# Shaping a minibinder for a Rieske domain-containing protein

The target is a Rieske domain-containing protein from a Cyclobacteriaceae bacterium.

Target sequence: MIVKLFSSKKEAIEEVPKGTTRKLVVKNKGYLLIHSNQGFSVSDELCPHQHESLSKGNLNGFNEIICPLHEYRFNLKTGVESANKCSHLTLYQIAVKSDGLYIEI

Starting binder sequence: GPLMVKKKVLEVVKELYELAKKGFKVGKEEKKRLVERMKKIIKELEEEGLEDVANQLGNVNMVMAEIPKYSKKDKEKQVEMIKELEKMAKEIQ

Computed backbone of the complex, before any changes:
Amino acid sequence: MIVKLFSSKKEAIEEVPKGTTRKLVVKNKGYLLIHSNQGFSVSDELCPHQHESLSKGNLNGFNEIICPLHEYRFNLKTGVESANKCSHLTLYQIAVKSDGLYIEI
Amino acid sequence: GPLMVKKKVLEVVKELYELAKKGFKVGKEEKKRLVERMKKIIKELEEEGLEDVANQLGNVNMVMAEIPKYSKKDKEKQVEMIKELEKMAKEIQ
């Protein structure tokens, strides 16, 4: 299904500044909207290793989100964990348009 | 203007290549000065509307600023990021 967020790209950036994340709940499932230096990404909220929330995870310069529990690093383009020691993080399709963000979940 | 910030980016790129030859082993104070210098250049790039170059320098800066222990593969990625930054900077007009 497609979910529209915000009323403009400008609003999206104001609500989720670069370097930050925002939790989303859709039909009782948690997702994470991530604003890295490479743009917006959407993932599952929970780390696939032990279900720690990624909402408190840091971003790094390799376009990765870092799980705060065991510091697993997940690529925000592919979802692949950097050492291949963990299941990859599910990423969802997202389109950034002038009238908002469109995510396919 | 754009040509002045282009020169600053390319000077930083040269410095980063020299650090790469040393495996990115740099003293704490030298790293701190370089990171702060890159932050100022990022702001200048944003003021000139050069957002893609600013974002790439920002990624390079974040990797430089972060402590540790990046693997040999991560250091190779760091070099490739610097090469992309150089390519983007050479296209500034």

All structures and binding effects described here come from prediction rather than measurement.

## The binder's helix 3, helix 4 and connecting loop

Is the M62->L/Y70->E variant worth pursuing for binding? No, it is predicted to bind worse than the starting design. Originally, binder M62 on helix 3 rests against target N60 and G61, and binder Y70, in a loop, lies against target F62. The variant cannot be placed reliably on the target, so its contacts are unknown, and neither mutation can be blamed alone.

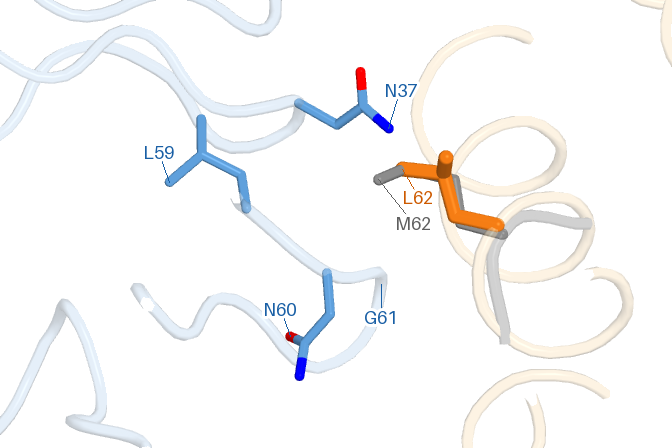
M62->L is shown near target N37, L59, N60 and G61, with the old side chain gray, the new one orange and target residues blue. These views use one predicted model apiece and draw its polar contacts as dashes; some don't hold up in repeat predictions, and the text doesn't count them.

Does M62->K/V63->H make this a weaker binder? Yes, a far weaker one in the prediction. Binder M62 and V63 together cover target N60, G61 and F62. The variant has no dependable modelled position, though a charged lysine and a bulkier, polar histidine may suit this stretch poorly.

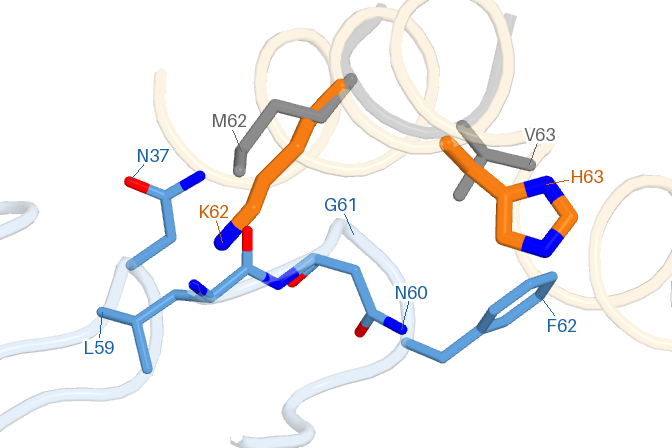
M62->K/V63->H is laid onto the earlier design's pose, beside target N37, L59, N60, G61 and F62.

Would Y70->M/D74->E be preferred over the starting design for engaging the target? No, the starting design is expected to bind far better. Binder Y70 and D74 both touch target F62, and D74, on helix 4, forms a salt bridge with target R73. Glutamate keeps the charge but adds length, while methionine gives up the aromatic ring. Either could matter, and how the variant sits is too uncertain to tell.

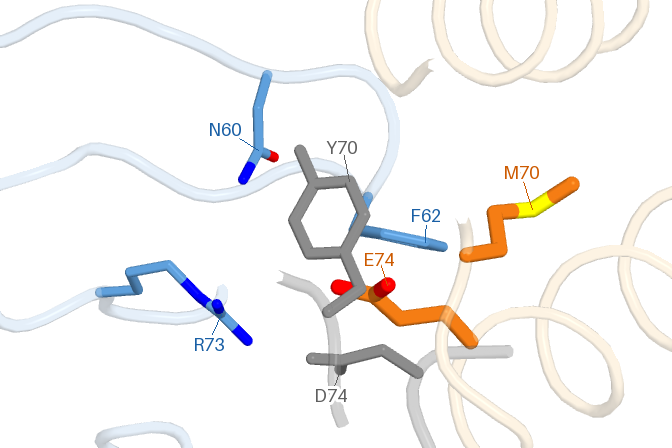
Y70->M/D74->E appears with target N60, F62 and R73.

Is V63->T worth taking further? Not for binding, which is predicted to stay about the same, so valine remains. Threonine has a similar branched shape and meets the same target residues, G61 and F62, while binder M62 picks up a contact with target L59. A hydroxyl seems acceptable here when the shape is preserved.

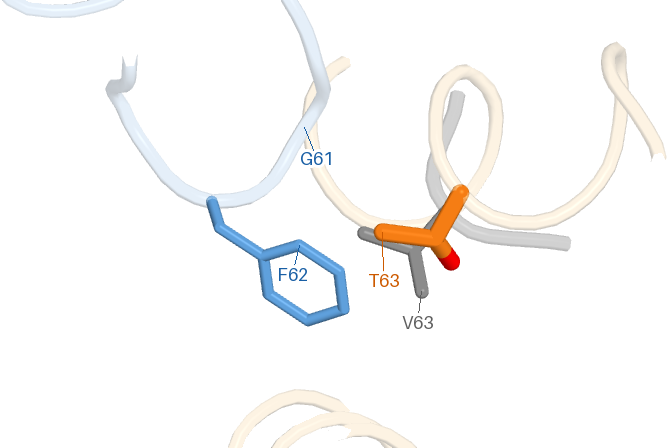
V63->T is shown beside target G61 and F62.

Does M62->N/D74->N weaken binding? Yes, the predicted loss is large. Asparagine is shorter and more polar than the methionine lying against target N60 and G61, and it lacks the charge that binder D74 offers target R73. Both losses are plausible causes, but no trustworthy model of this complex emerges to show what happens.

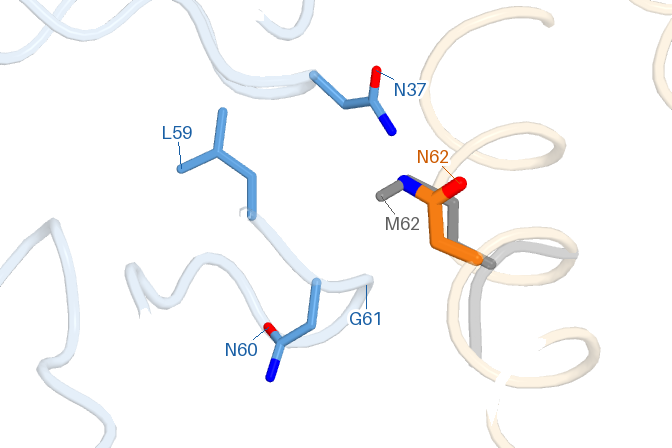
M62->N appears near target N37, L59, N60 and G61.

Would N59->S be preferred over the starting design? Yes, it is predicted to bind better, and it becomes the best design so far. On helix 3, binder N59 touches and hydrogen-bonds to target N37, whereas S59 hydrogen-bonds to both N37 and Q38. The shorter polar side chain may fit more comfortably against this target loop.

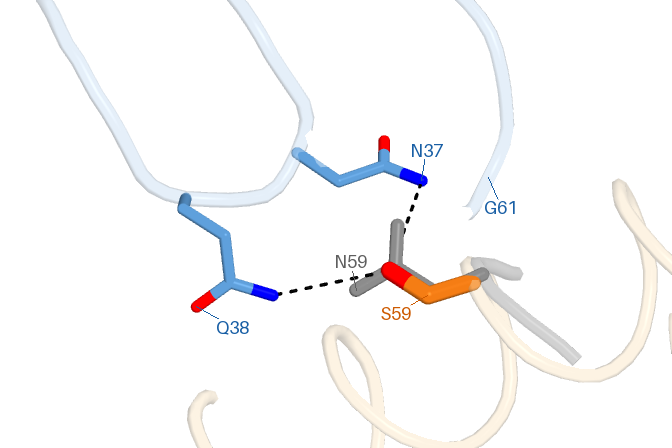
N59->S is shown with target N37, Q38 and G61.

Is M62->Q/K77->R worth pursuing? Not for binding, which is computed to be about level with the best design so far. Binder Q62 still lies against target N60 and G61 and adds hydrogen bonds to target N37 and the backbone of target L59. Binder E66 gains contact with target N60 and a hydrogen bond to the G61 backbone, but binder S59 loses its bond to N37. Like the lysine it replaces, binder R77 touches target F62, pairs with target E64 and sits near the like charge of target R73. Gains and losses may cancel, and neither mutation is kept.

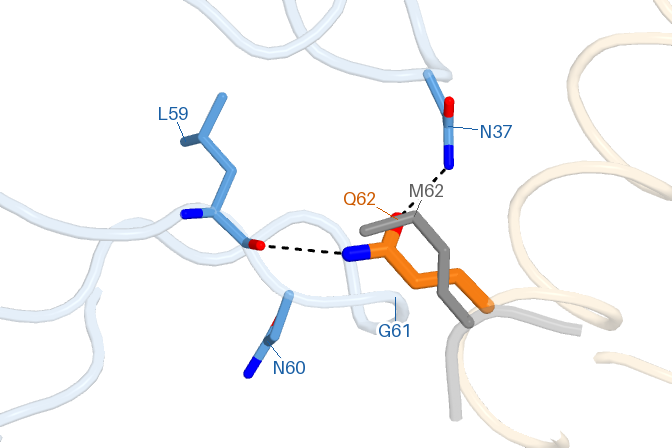
M62->Q appears beside target N37, L59, N60 and G61.

## The rim of the interface and beyond

Does K75->L make the design a weaker binder? No, it is predicted to be stronger, and the mutation is carried forward. Neither lysine nor leucine at this helix 4 position keeps a lasting contact with the target, so the contacts do not explain the gain. Leucine might help the binder's own helix, but that is conjecture.

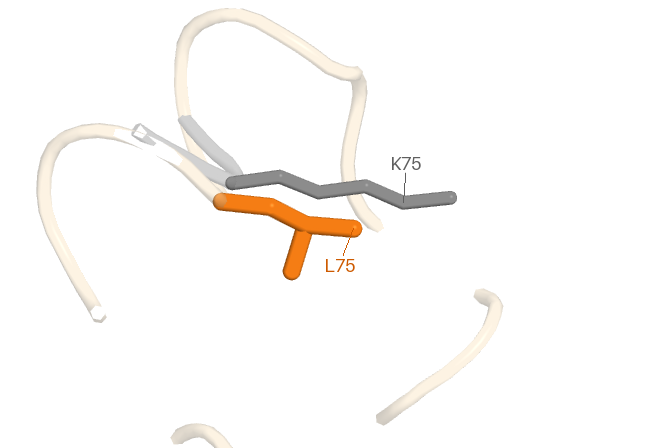
K75->L is shown with no target residue close enough to be drawn.

Would Q56->K be preferred over the best design so far? No, neither is predicted to bind better, and Q56 stays. This binder glutamine on helix 3 only grazes target Q38, and lysine makes no consistent contact, so there seems to be little at stake.

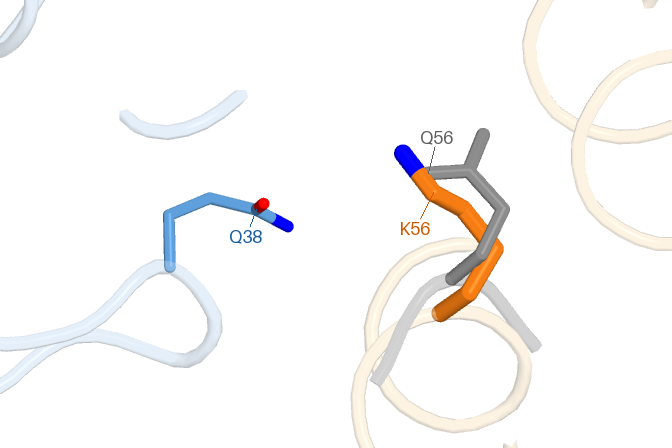
Q56->K appears near target Q38.

Is K7->E/Q78->F worth pursuing for binding? Yes, it is predicted to bind better, and both mutations are kept. On helix 4, binder Q78 only brushes target F62, whereas F78 settles against it, a natural pairing of aromatic rings. Binder position 7, on helix 1, has no stable target contact before or after. The new ring is the more visible explanation, but this trial does not separate the mutations.

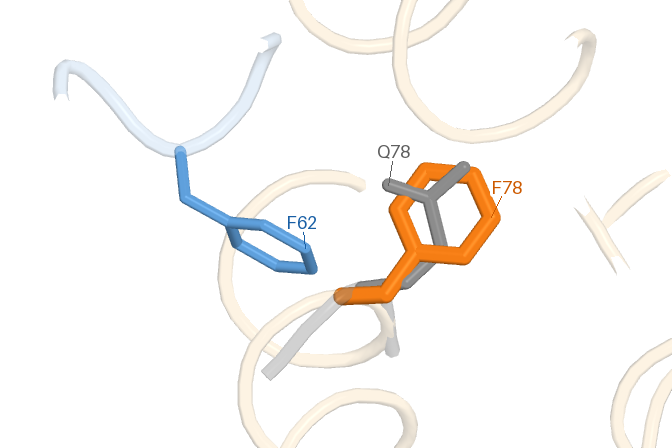
Q78->F is shown beside target F62.

Does N55->D weaken the binder's hold on the target? No, the two are about equivalent in the prediction, and the mutation is set aside. Binder N55 on helix 3 hydrogen-bonds to target K18 and touches target N37. Aspartate forms a salt bridge with K18 but gives up N37, while binder S59 gains contact with target G61. The charge pair may only just repay the lost contact and the cost of shedding water.

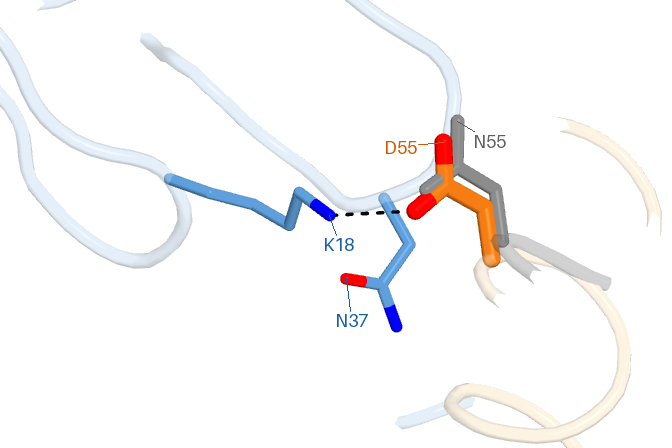
N55->D appears with target K18 and N37.

## Binder helix 4 and target F62

Would D74->M engage the target better than the best design so far? No, it is predicted to bind far worse. Methionine still touches target F62, but the salt bridge to target R73 disappears, as does the hydrogen bond from binder S59 to target N37. Since this is the only mutation, it suggests that the aspartate's charge supplies something hydrophobic contact cannot replace.

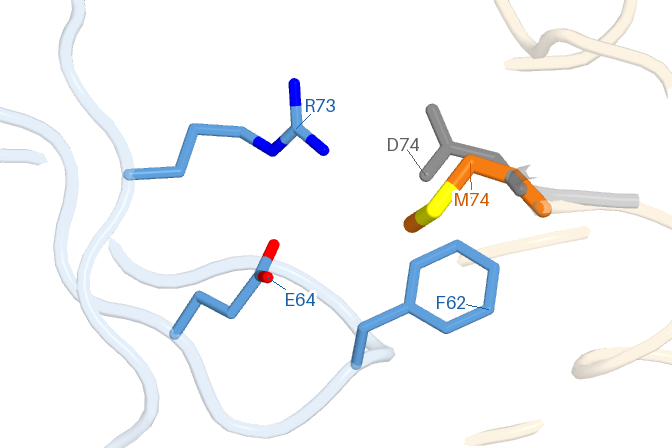
D74->M is shown with target F62, E64 and R73.

Is F78->M worth following up? Not for binding, which is expected to be essentially unchanged, so F78 stays. Methionine only skims target F62, where phenylalanine makes fuller contact. That this costs so little is a reason for caution in crediting the ring with the earlier gain from K7->E/Q78->F.

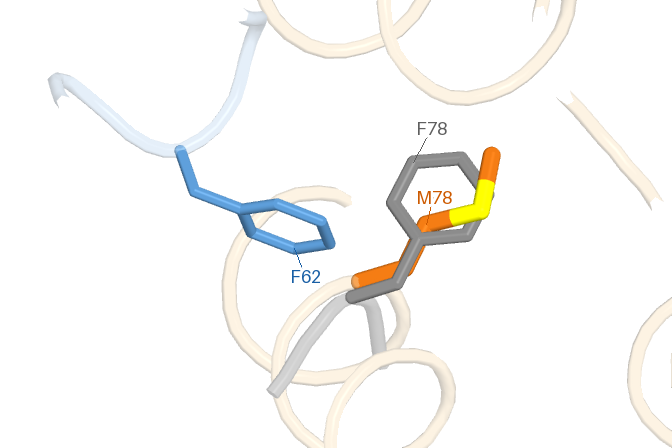
F78->M appears beside target F62.

Does E46->D/K77->W make this a weaker binder? No, just a comparable one by prediction, and neither mutation is retained. Binder E46 on helix 2 has only a glancing contact with target K18, which the shorter aspartate does not maintain. At binder position 77, tryptophan lies against target F62 as lysine does, so a larger ring there brings no evident benefit in this pairing.

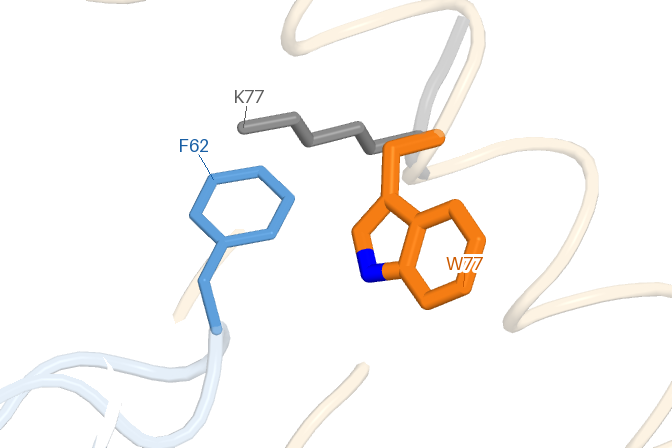
K77->W is shown next to target F62.

## Facing the target's N37 and G61 loops

Would M62->K alone be preferred over the best design so far? No, the version with methionine is predicted to bind better. Both side chains lie against target N60 and G61, so the contacts themselves do not explain the loss. A likely cost is bringing a charged group into the interface without an opposite charge to meet it.

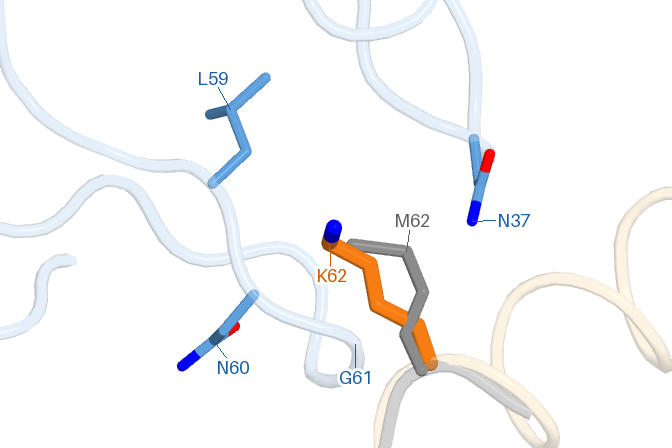
M62->K appears with target N37, L59, N60 and G61.

Is M62->E/F78->N worth pursuing? No, its predicted binding is worse. Binder E62 hydrogen-bonds to target N37 but no longer rests on target N60 and G61, and binder N78 hardly reaches target F62. The earlier Q62 variant keeps the N60 and G61 contacts and holds level, hinting that they matter, although either mutation could be responsible here.

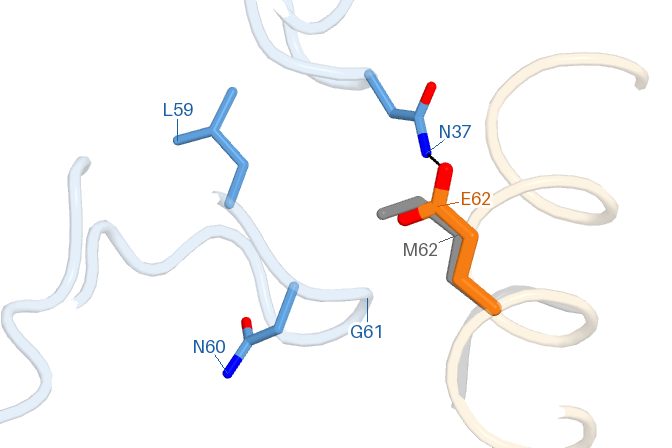
M62->E is shown near target N37, L59, N60 and G61.

Does N55->T/P68->E weaken binding? No, it is predicted to strengthen it, and both mutations join the best design so far. Binder T55 gives up the asparagine's hydrogen bond to target K18, bonds to target N37 through its own backbone and nestles against target Q38. Binder M62 also gains contact with N37. Binder position 68 has no persistent target contact in either form, though removing a proline could steady helix 3. The gain may come from either mutation or both.

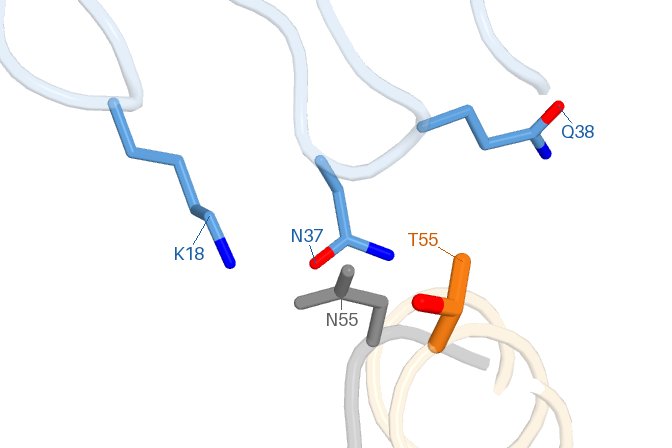
N55->T appears with target K18, N37 and Q38.

Would D74->N/M81->Q be preferred for engaging the target? No, the best design so far is expected to bind far better. Both binder positions still touch target F62, and Q81 adds a hydrogen bond to the backbone of target G61, but N74 loses the salt bridge to target R73. The parallel with D74->M points to the missing charge, without ruling out a cost from Q81.

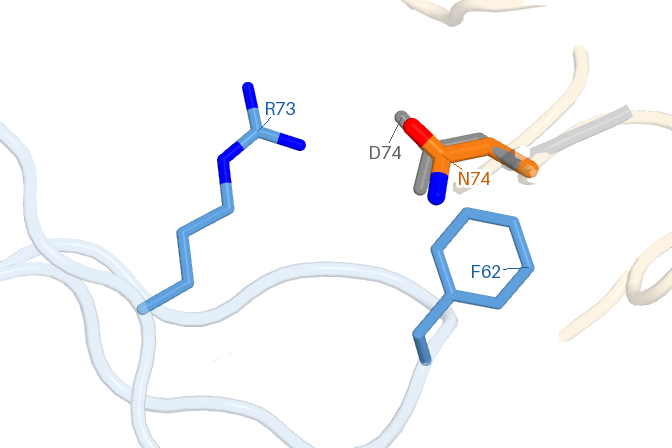
D74->N is shown beside target F62 and R73.

Is T55->H worth pursuing for binding? No, it is predicted to bind far worse. The hydrogen bond from the binder's backbone to target N37 survives, but the contact with target Q38 is lost. Asparagine and aspartate also lack that contact, so size may be part of the problem, with the histidine ring fitting poorly beside this loop.

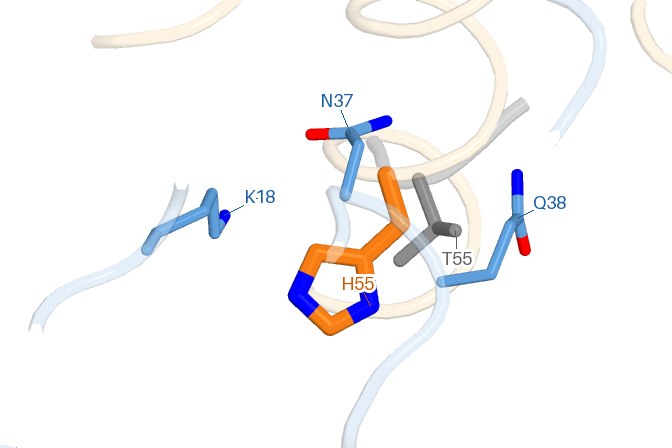
T55->H appears near target K18, N37 and Q38.

## The whole interface

The best design overall carries K7->E/N55->T/N59->S/P68->E/K75->L/Q78->F. It is predicted to bind far better than the starting design, and its interface is modelled with confidence.

Final binder sequence: GPLMVKEKVLEVVKELYELAKKGFKVGKEEKKRLVERMKKIIKELEEEGLEDVATQLGSVNMVMAEIEKYSKKDLEKFVEMIKELEKMAKEIQ

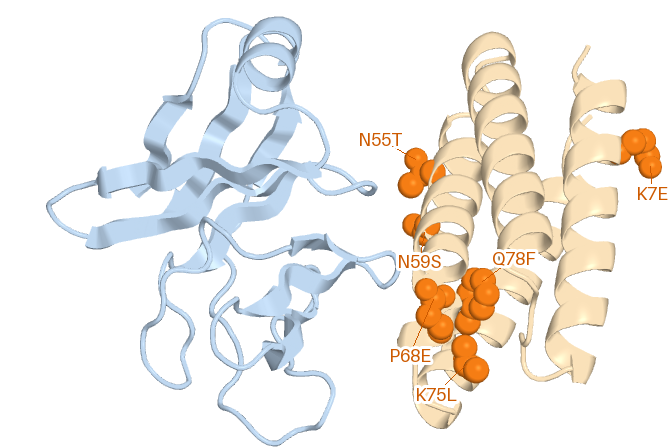
The final complex is shown with the target pale blue, the binder pale orange and the side chains that differ from the start as orange spheres.

Against the target's N37 and Q38 loop, the predictions favor compact polar side chains on binder helix 3: serine at 59 and threonine at 55, although threonine's gain comes jointly with P68->E. Further along, they favor an uncharged, flexible side chain at binder position 62, with methionine covering target N37, N60 and G61 and glutamine tolerated alongside K77->R. Binder position 63 suits a small branched residue, valine or threonine, against target G61 and F62.

Target F62 is also surrounded by binder Y70, D74, K77, F78 and M81. The clearest preference here is for aspartate at 74, paired with target R73, since every variant that replaces it is predicted to bind far worse. Binder positions 77 and 78 accept other long or bulky side chains, while Y70 and M81 are never changed alone, leaving their own needs unsettled. Positions off the interface can matter too, as the predicted gain from K75->L shows.

The predictions argue against removing the charge at binder position 74, introducing one at 62 or placing histidine at 55. They favor keeping the close fit along the target's loops together with the salt bridge to target R73, and they do not reward every added hydrogen bond or charge pair.